Scientist: Our target is a plant adenylate kinase: MTWQVVASAKAEPLKVMISGAPASGKGTQCELITKKYDLVHIAAGDLLRAEVVAATENGKRAKEYMEKGQLVPDEIVVMMVKERLFQPDSQEKGWLLDGYPRSSSQAAALEDFGIHPDLFILLEVKLRLRTHHENVDAVLSVYKDITVKAC

The starting minibinder is: QRIYEFRIGNVRLFFSDDDGDDEAESRADIRFFIIYLKAKFALLTIMLDEDEDEDEETREIIEAAIDFVLRRRRRRRLRRERRRQ

Co-folded model of the target and the binder:
């Protein structure tokens, strides 16, 4: 029975959450991570749209708020996420939850359903302008002193 | 459940441990990993400063973090299997 227990108790699915500001490179990282680690990619926005189009029970509830110009309540979105995370593919392969939670309220809602990540990743925006100025200064310093310096 | 936060480069990492894990062992594992990650980041910054791809630096950090998590989970599973034997 130890052999069958090992087979039926495959390695616990890896559970990763990722969030990031616009232009943080999150989309690129999500593609690389899910491909390398064979994770199911669950983007909360895409999930919401798909459920609305498919007219699922949660999708119908969400559509009612959207038609009134109201934000979809966290309770509806968390149910969509929960149901998606508990699907066989997510449970067997592990998952990357993209763009949710983005607030303490949303995180608490997931916690209430016993959904905890092994790793949460937050990507911040880099200051590209500072790097550009440093490169220009390095080039100019070469001409100023006729001295070659590494940056 | 304990949550450990670490920031490096443009990445903030939050690791959780299992309530059943030995706290001292978990803290030591995280501490050694943070030291390793700081050394790795310093090396990446040197190696990539001329033609760097900032996405590659971020990728290396994320992969190191995921691999660390996977290693800890494997150790935990093996300990459970030993207790059953």
């Amino acid at each position: 029975m130890t052999w069958q227990v090992v087979a039926s108790a495959k390695a616990e699915p890896l559970k990763v959450m990722i969030s990031g500001a616009p232009a943080s490179g999150k989309g690129t990282q999500c593609e690389l991570i899910t491909k390398k680690y064979d994770l199911v990619h669950i983007a909360a926005g895409d999930l919401l749209r798909a459920e609305v189009v498919a007219a699922t029970e949660n999708g119908k509830r969400a559509k009612e708020y959207m038609e009134k110009g109201q934000l979809v309540p966290d309770e509806i979105v968390v149910m969509m996420v929960k149901e998606r995370l508990f699907q066989p593919d997510s449970q067997e392969k592990g998952w990357l939850l993209d763009g949710y939670p983005r607030s303490s309220s949303q995180a608490a809602a997931l916690e209430d359903f016993g959904i905890h990540p092994d790793l949460f990743i937050l990507l911040e925006v880099k200051l590209r302008l500072r790097t550009h100025h440093e490169n220009v200064d390095a080039v100019l310093s070469v001409y100023k002193d006729i001295t070659v310096k590494a940056c | 459940q304990r949550i450990y936060e670490f920031r490096i480069g443009n990445v903030r990492l939050f690791f959780s441990d299992d309530d059943g894990d030995d706290e001292a062992e978990s803290r030591a594992d995280i501490r050694f990993f943070i030291i390793y990650l700081k050394a790795k980041f310093a090396l990446l910054t040197i190696m990539l400063d001329e033609d760097e791809d900032e996405d590659e630096e971020t990728r290396e950090i994320i992969e190191a973090a995921i691999d660390f998590v996977l290693r800890r989970r494997r150790r935990r599973r093996l300990r459970r299997e030993r207790r059953r034997q």

How does it sit?

Colleague: Its second strand pairs with the target's strand from Leu119 to Leu123. Its second helix lies against target helix residues Gln29, Leu32, Ile33, Lys36 and Tyr37, then reaches the loops around target Glu12 and Asp118. All structures and binding changes here are computed predictions, unconfirmed by measurement.

Scientist: Does the R7Q mutant hold on to the target more tightly?

Colleague: Seemingly not; its predicted grip stays similar. Arg7, in the binder's first strand, forms a salt bridge with target Glu124. Glutamine replaces that with a hydrogen bond, so the charge appears dispensable. The parent stays.

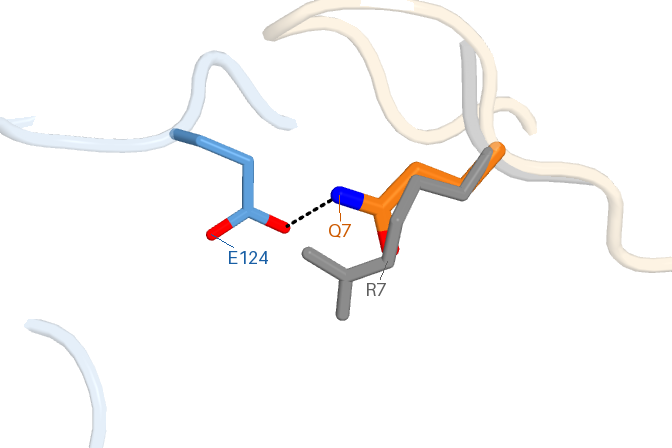
R7Q beside target Glu124, with the old side chain gray, the new one orange and target residues blue. Throughout, dashed lines are the polar contacts of just the one model drawn; the text follows the consensus of the predictions, so the two can differ.

Scientist: Does L13D with S16D make the binder stickier?

Colleague: No, it is predicted to be less sticky. In the pairing strand, Leu13 packs against target Leu119 and Ile121, and Ser16 hydrogen-bonds to the backbone of target Pro117. Neither aspartate keeps a steady contact, and the binder sits differently. Burying charge against hydrophobic residues is probably costly, though either substitution could be responsible. Both are dropped.

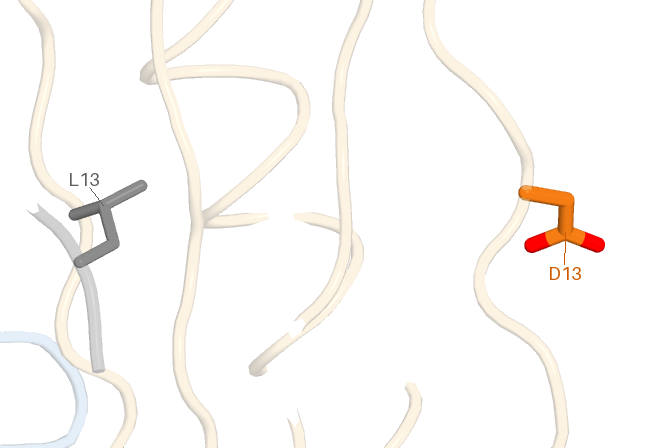
L13D, with no target residue near enough to draw.

Scientist: Does A65L weaken the interaction?

Colleague: Yes, the predicted weakening is large. Ala65, on the second helix, rests against target Leu119. Leucine does too, but binder Leu13 and Phe15 lose their contacts with that residue, and binder Ser16 loses its backbone partner, target Pro117. The extra bulk probably crowds the strand away, so alanine stays.

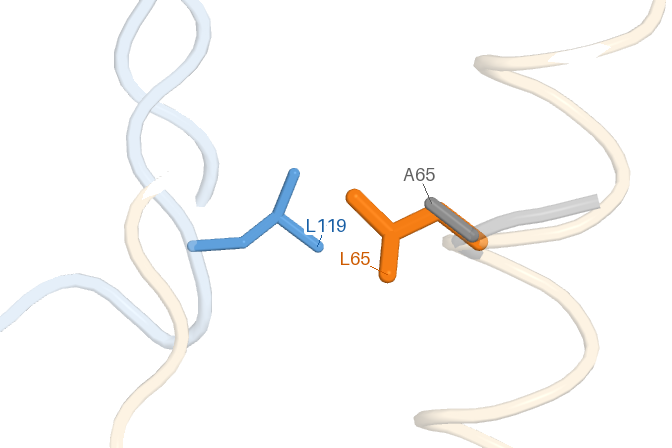
A65L next to target Leu119.

Scientist: Does the mutant with D49R and E81W hold on more tightly?

Colleague: Seemingly not; the modelled grip is similar. Binder loop position 49 has no lasting target contact with either side chain. Glu81, near the second helix's end, has none either, and tryptophan only grazes target Ala7. Neither is kept.

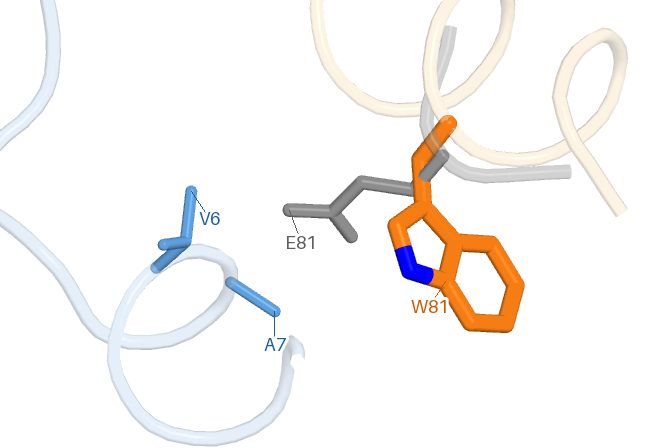
E81W near target Val6 and Ala7.

Scientist: Does R73K make the binder stickier?

Colleague: Yes, stickier in the prediction. Arg73, on the second helix, forms a salt bridge with target Asp118 and hydrogen-bonds to the backbone of target Glu12 and Pro13. Lysine keeps the Pro13 bond and forms salt bridges with both Glu12 and Asp118, suggesting it fits better between these acids. Binder Arg80 also gains a salt bridge to target Glu12, while binder Glu63 loses a backbone hydrogen bond with target Tyr37. This mutant becomes the parent.

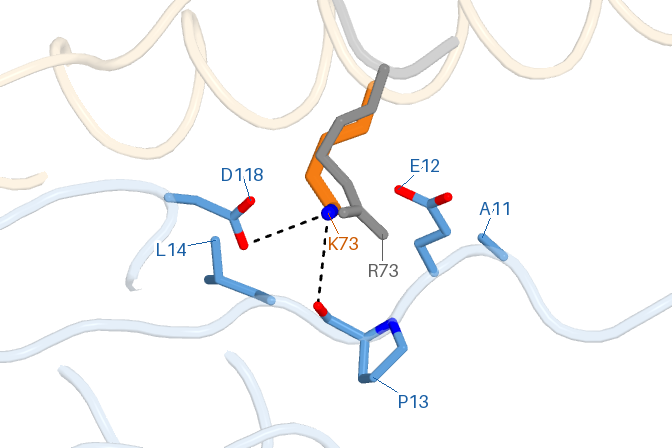
R73K among target Ala11, Glu12, Pro13, Leu14 and Asp118.

Scientist: Do L13F and K73I together weaken the interaction?

Colleague: Yes, they are expected to weaken it. Phe13 packs against target Leu119 and Ile121, as leucine does. Ile73 still touches target Glu12 and Asp118 but forfeits lysine's salt bridges and hydrogen bond. Gains elsewhere, including a salt bridge from binder Arg12 to target Asp137, do not compensate. The lost charge is a plausible cause, although phenylalanine's bulk may contribute. We keep the parent.

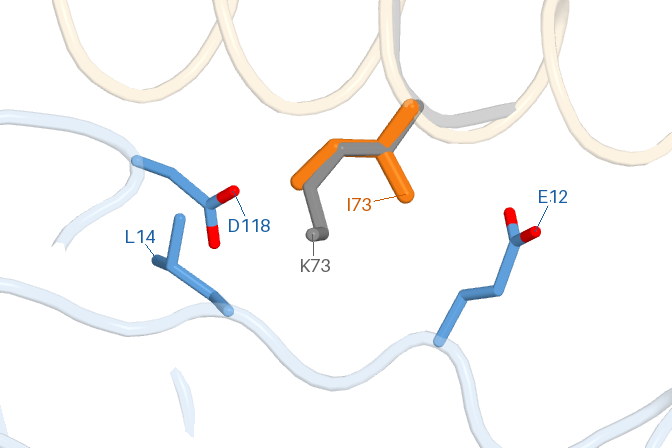
K73I beside target Glu12, Leu14 and Asp118.

Scientist: Does the mutant with I3V and S16F hold on more tightly?

Colleague: Seemingly yes; its computed grip tightens. Position 3, in the binder's first strand, makes no steady contact before or after. The parent's Ser16 only brushes target Asp118, whereas Phe16 packs against target Pro117, Asp118 and Phe120 and makes a backbone hydrogen bond with Asp118. Binder Gln1 also meets target His116. The ring plausibly covers nonpolar surface and steadies the strand pairing, but neither substitution is tested alone. Both enter the parent.

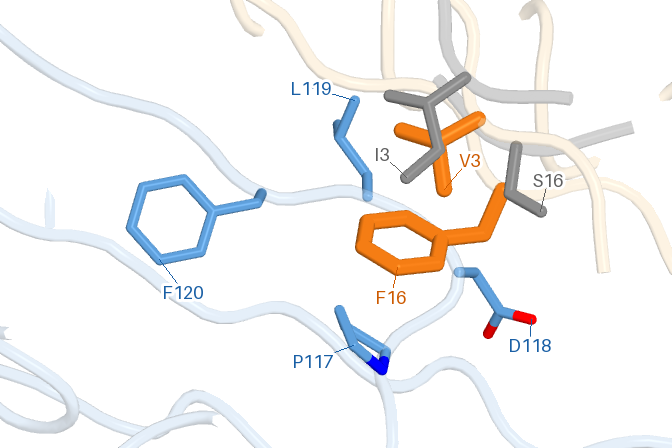
S16F and I3V, shown with target Pro117, Asp118, Leu119 and Phe120.

Scientist: Does A39R make the binder stickier?

Colleague: No, about equally sticky, by prediction. Position 39, on the binder's first helix, does not engage the target as alanine or arginine. Binder Gln1 loses touch with target His116 at no evident cost. Alanine stays.

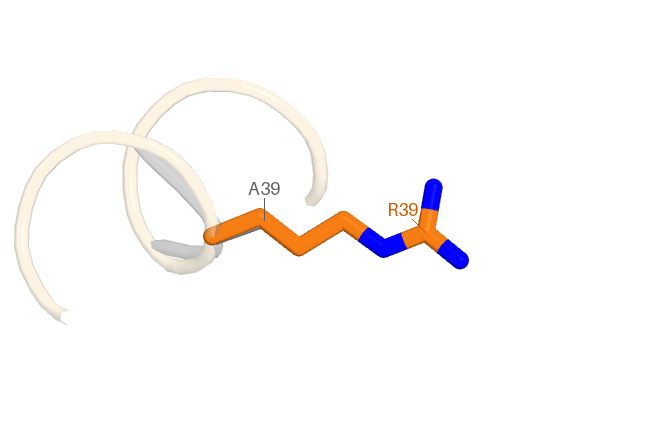
A39R, with no target residue within drawing range.

Scientist: Does R59L weaken the interaction?

Colleague: No, the modelled interaction is essentially unaffected. Arg59, on the second helix, leans on target Leu32, and so does leucine; presumably arginine's carbon stem already supplies that packing. Binder Gln1 and Ile66 lose contact with target His116 and Ile33, respectively. The parent is unchanged.

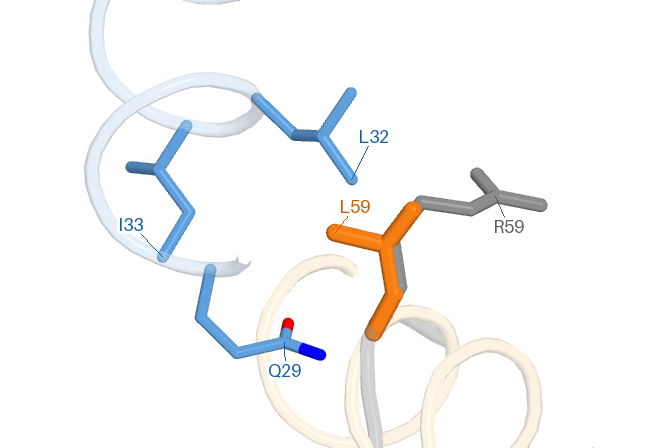
R59L facing target Gln29, Leu32 and Ile33.

Scientist: Does the R77H mutant hold on more tightly?

Colleague: Seemingly not; a similar grip is predicted. Arg77, late in the second helix, touches target Ala11. Histidine spreads across target Ala9, Lys10 and Ala11 and hydrogen-bonds to the Ala9 backbone. Meanwhile, binder Lys73 gains contact with target Leu14 but loses its salt bridge to target Glu12, so the changes may cancel. Arginine stays.

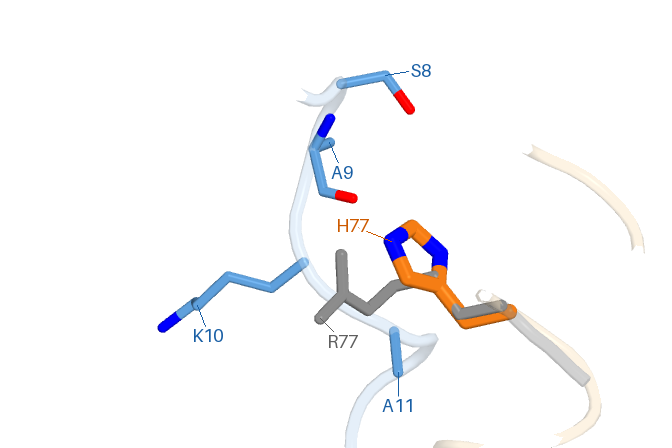
R77H alongside target Ser8, Ala9, Lys10 and Ala11.

Scientist: Does V11I make the binder stickier?

Colleague: No, it is expected to be about equally sticky. Val11, in the pairing strand, sits against target Leu123. Isoleucine, likewise branched and hydrophobic, makes the same contact, and its extra carbon finds no new partner. Valine stays.

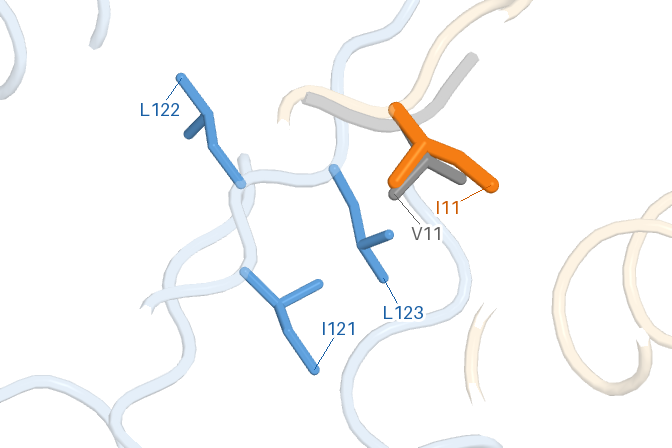
V11I beside target Ile121, Leu122 and Leu123.

Scientist: Do D55A and R77Q together weaken the interaction?

Colleague: No, the computed interaction is essentially unaffected. Both lie on the second helix. Asp55 hydrogen-bonds to target Gln29 through its backbone, which alanine can do equally well. Gln77 trades arginine's packing on target Ala11 for glancing contact with Ala9 through Ala11. Neither original side chain looks essential, but the parent stays.

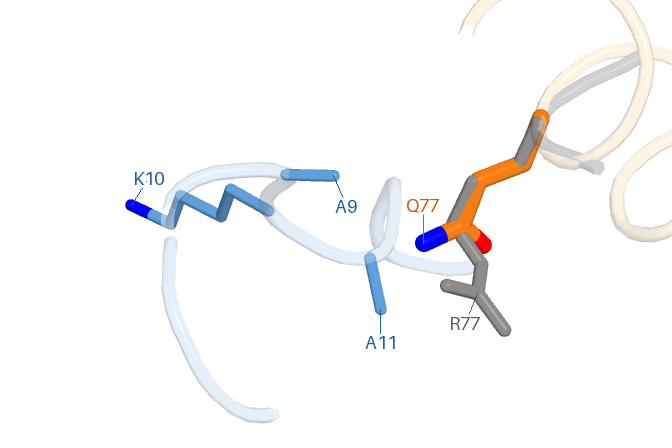
R77Q near target Ala9, Lys10 and Ala11.

Scientist: Does the E50M mutant hold on more tightly?

Colleague: Seemingly not; the predicted grip hardly changes. At the start of the binder's second helix, neither glutamate nor methionine settles against the target, so the added hydrophobicity apparently goes unused. It is not kept.

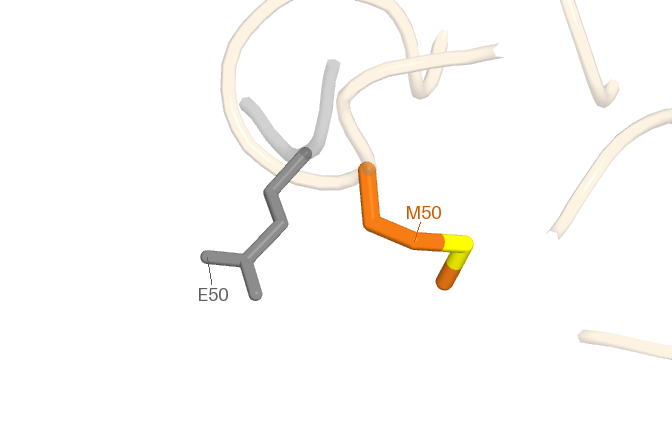
E50M, with no target residue close enough to show.

Scientist: Does L70K make the binder stickier?

Colleague: No, about equally sticky as modelled. Leu70, on the second helix, lies against target Leu14 and Tyr37. Lysine preserves both contacts, probably through its long carbon chain. Binder Asp67 gains packing with target Tyr37, while binder Lys73 comes near the like-charged target Lys15. Leucine stays.

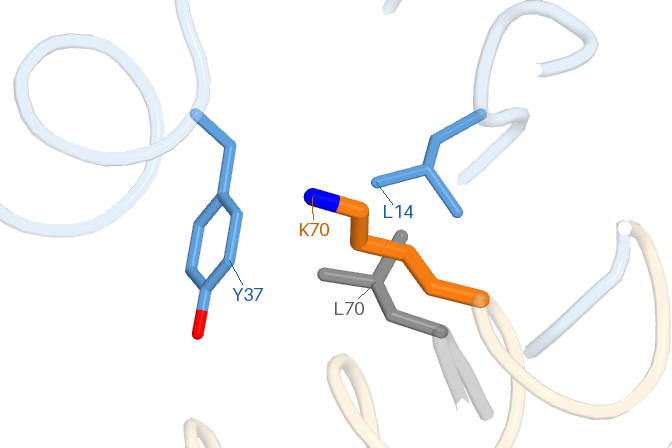
L70K against target Leu14 and Tyr37.

Scientist: Does E63D weaken the interaction?

Colleague: No, it is predicted to be essentially unaffected. Glu63, midway along the second helix, packs against target Lys36 and Tyr37 and forms a salt bridge with Lys36. The shorter aspartate keeps the bridge and exchanges the Tyr37 packing for a hydrogen bond. Elsewhere, binder Glu54 touches target Lys126, and binder Arg59 nears the positive target Lys36. Either acid seems adequate, and glutamate stays.

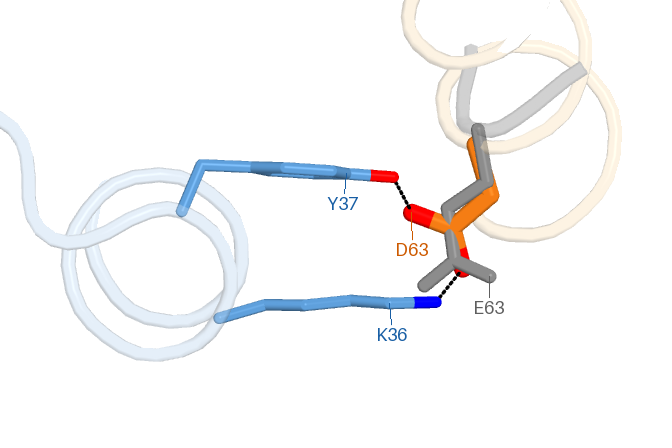
E63D beside target Lys36 and Tyr37.

Scientist: Does the mutant with R7Q and L43A hold on more tightly?

Colleague: Seemingly not; its expected grip stays similar. Binder Gln7 now only skims target Glu124, again suggesting that arginine's salt bridge adds little. Position 43, on the binder's first helix, has no steady target contact either way. Neither substitution is kept.

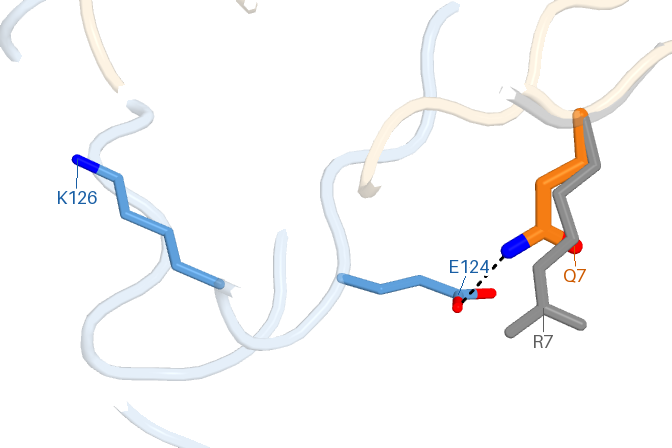
R7Q near target Glu124 and Lys126.

Scientist: Which design is best overall?

Colleague: The one carrying I3V, S16F and R73K. It is predicted to bind far better than the start, with a confidently modelled interface. Its sequence is: QRVYEFRIGNVRLFFFDDDGDDEAESRADIRFFIIYLKAKFALLTIMLDEDEDEDEETREIIEAAIDFVLRRKRRRRLRRERRRQ

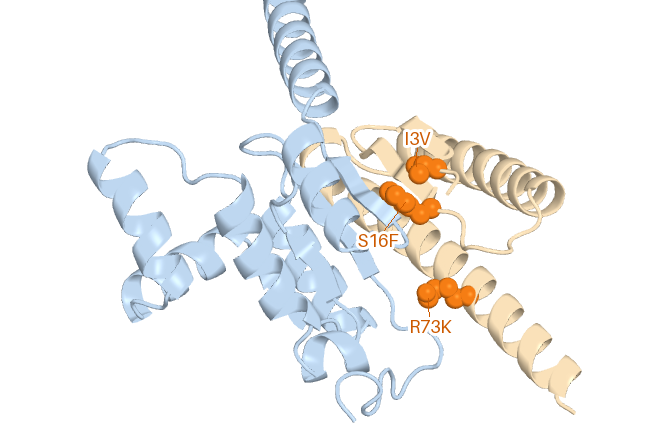
The final complex, target pale blue and binder pale orange, with side chains that differ from the start as orange spheres.

Scientist: So what does this target want from a binder?

Colleague: The predictions favor a strand paired along target Asp118 to Glu124, with hydrophobic side chains at binder positions 11, 13, 14 and 15. They also favor phenylalanine at 16, against target Pro117 and Phe120, though that evidence comes from a double mutant.

On the binder's helix, they favor a small residue at 65, beside target Leu119, and lysine at 73, between target Glu12 and Asp118. Binder Ile62 and Ile66, never varied, cover target Ile33. Either acid at binder 63 suits target Lys36, and binder 59 and 70 accept leucine or a long basic side chain.

The predictions argue against bulk at binder 65 and, less certainly because those substitutions come in pairs, against acids at 13 and 16 or removing the positive charge at 73. Changes at the fringe, such as binder 7 and 77, or away from the interface, such as 39 and 50, offer little predicted gain.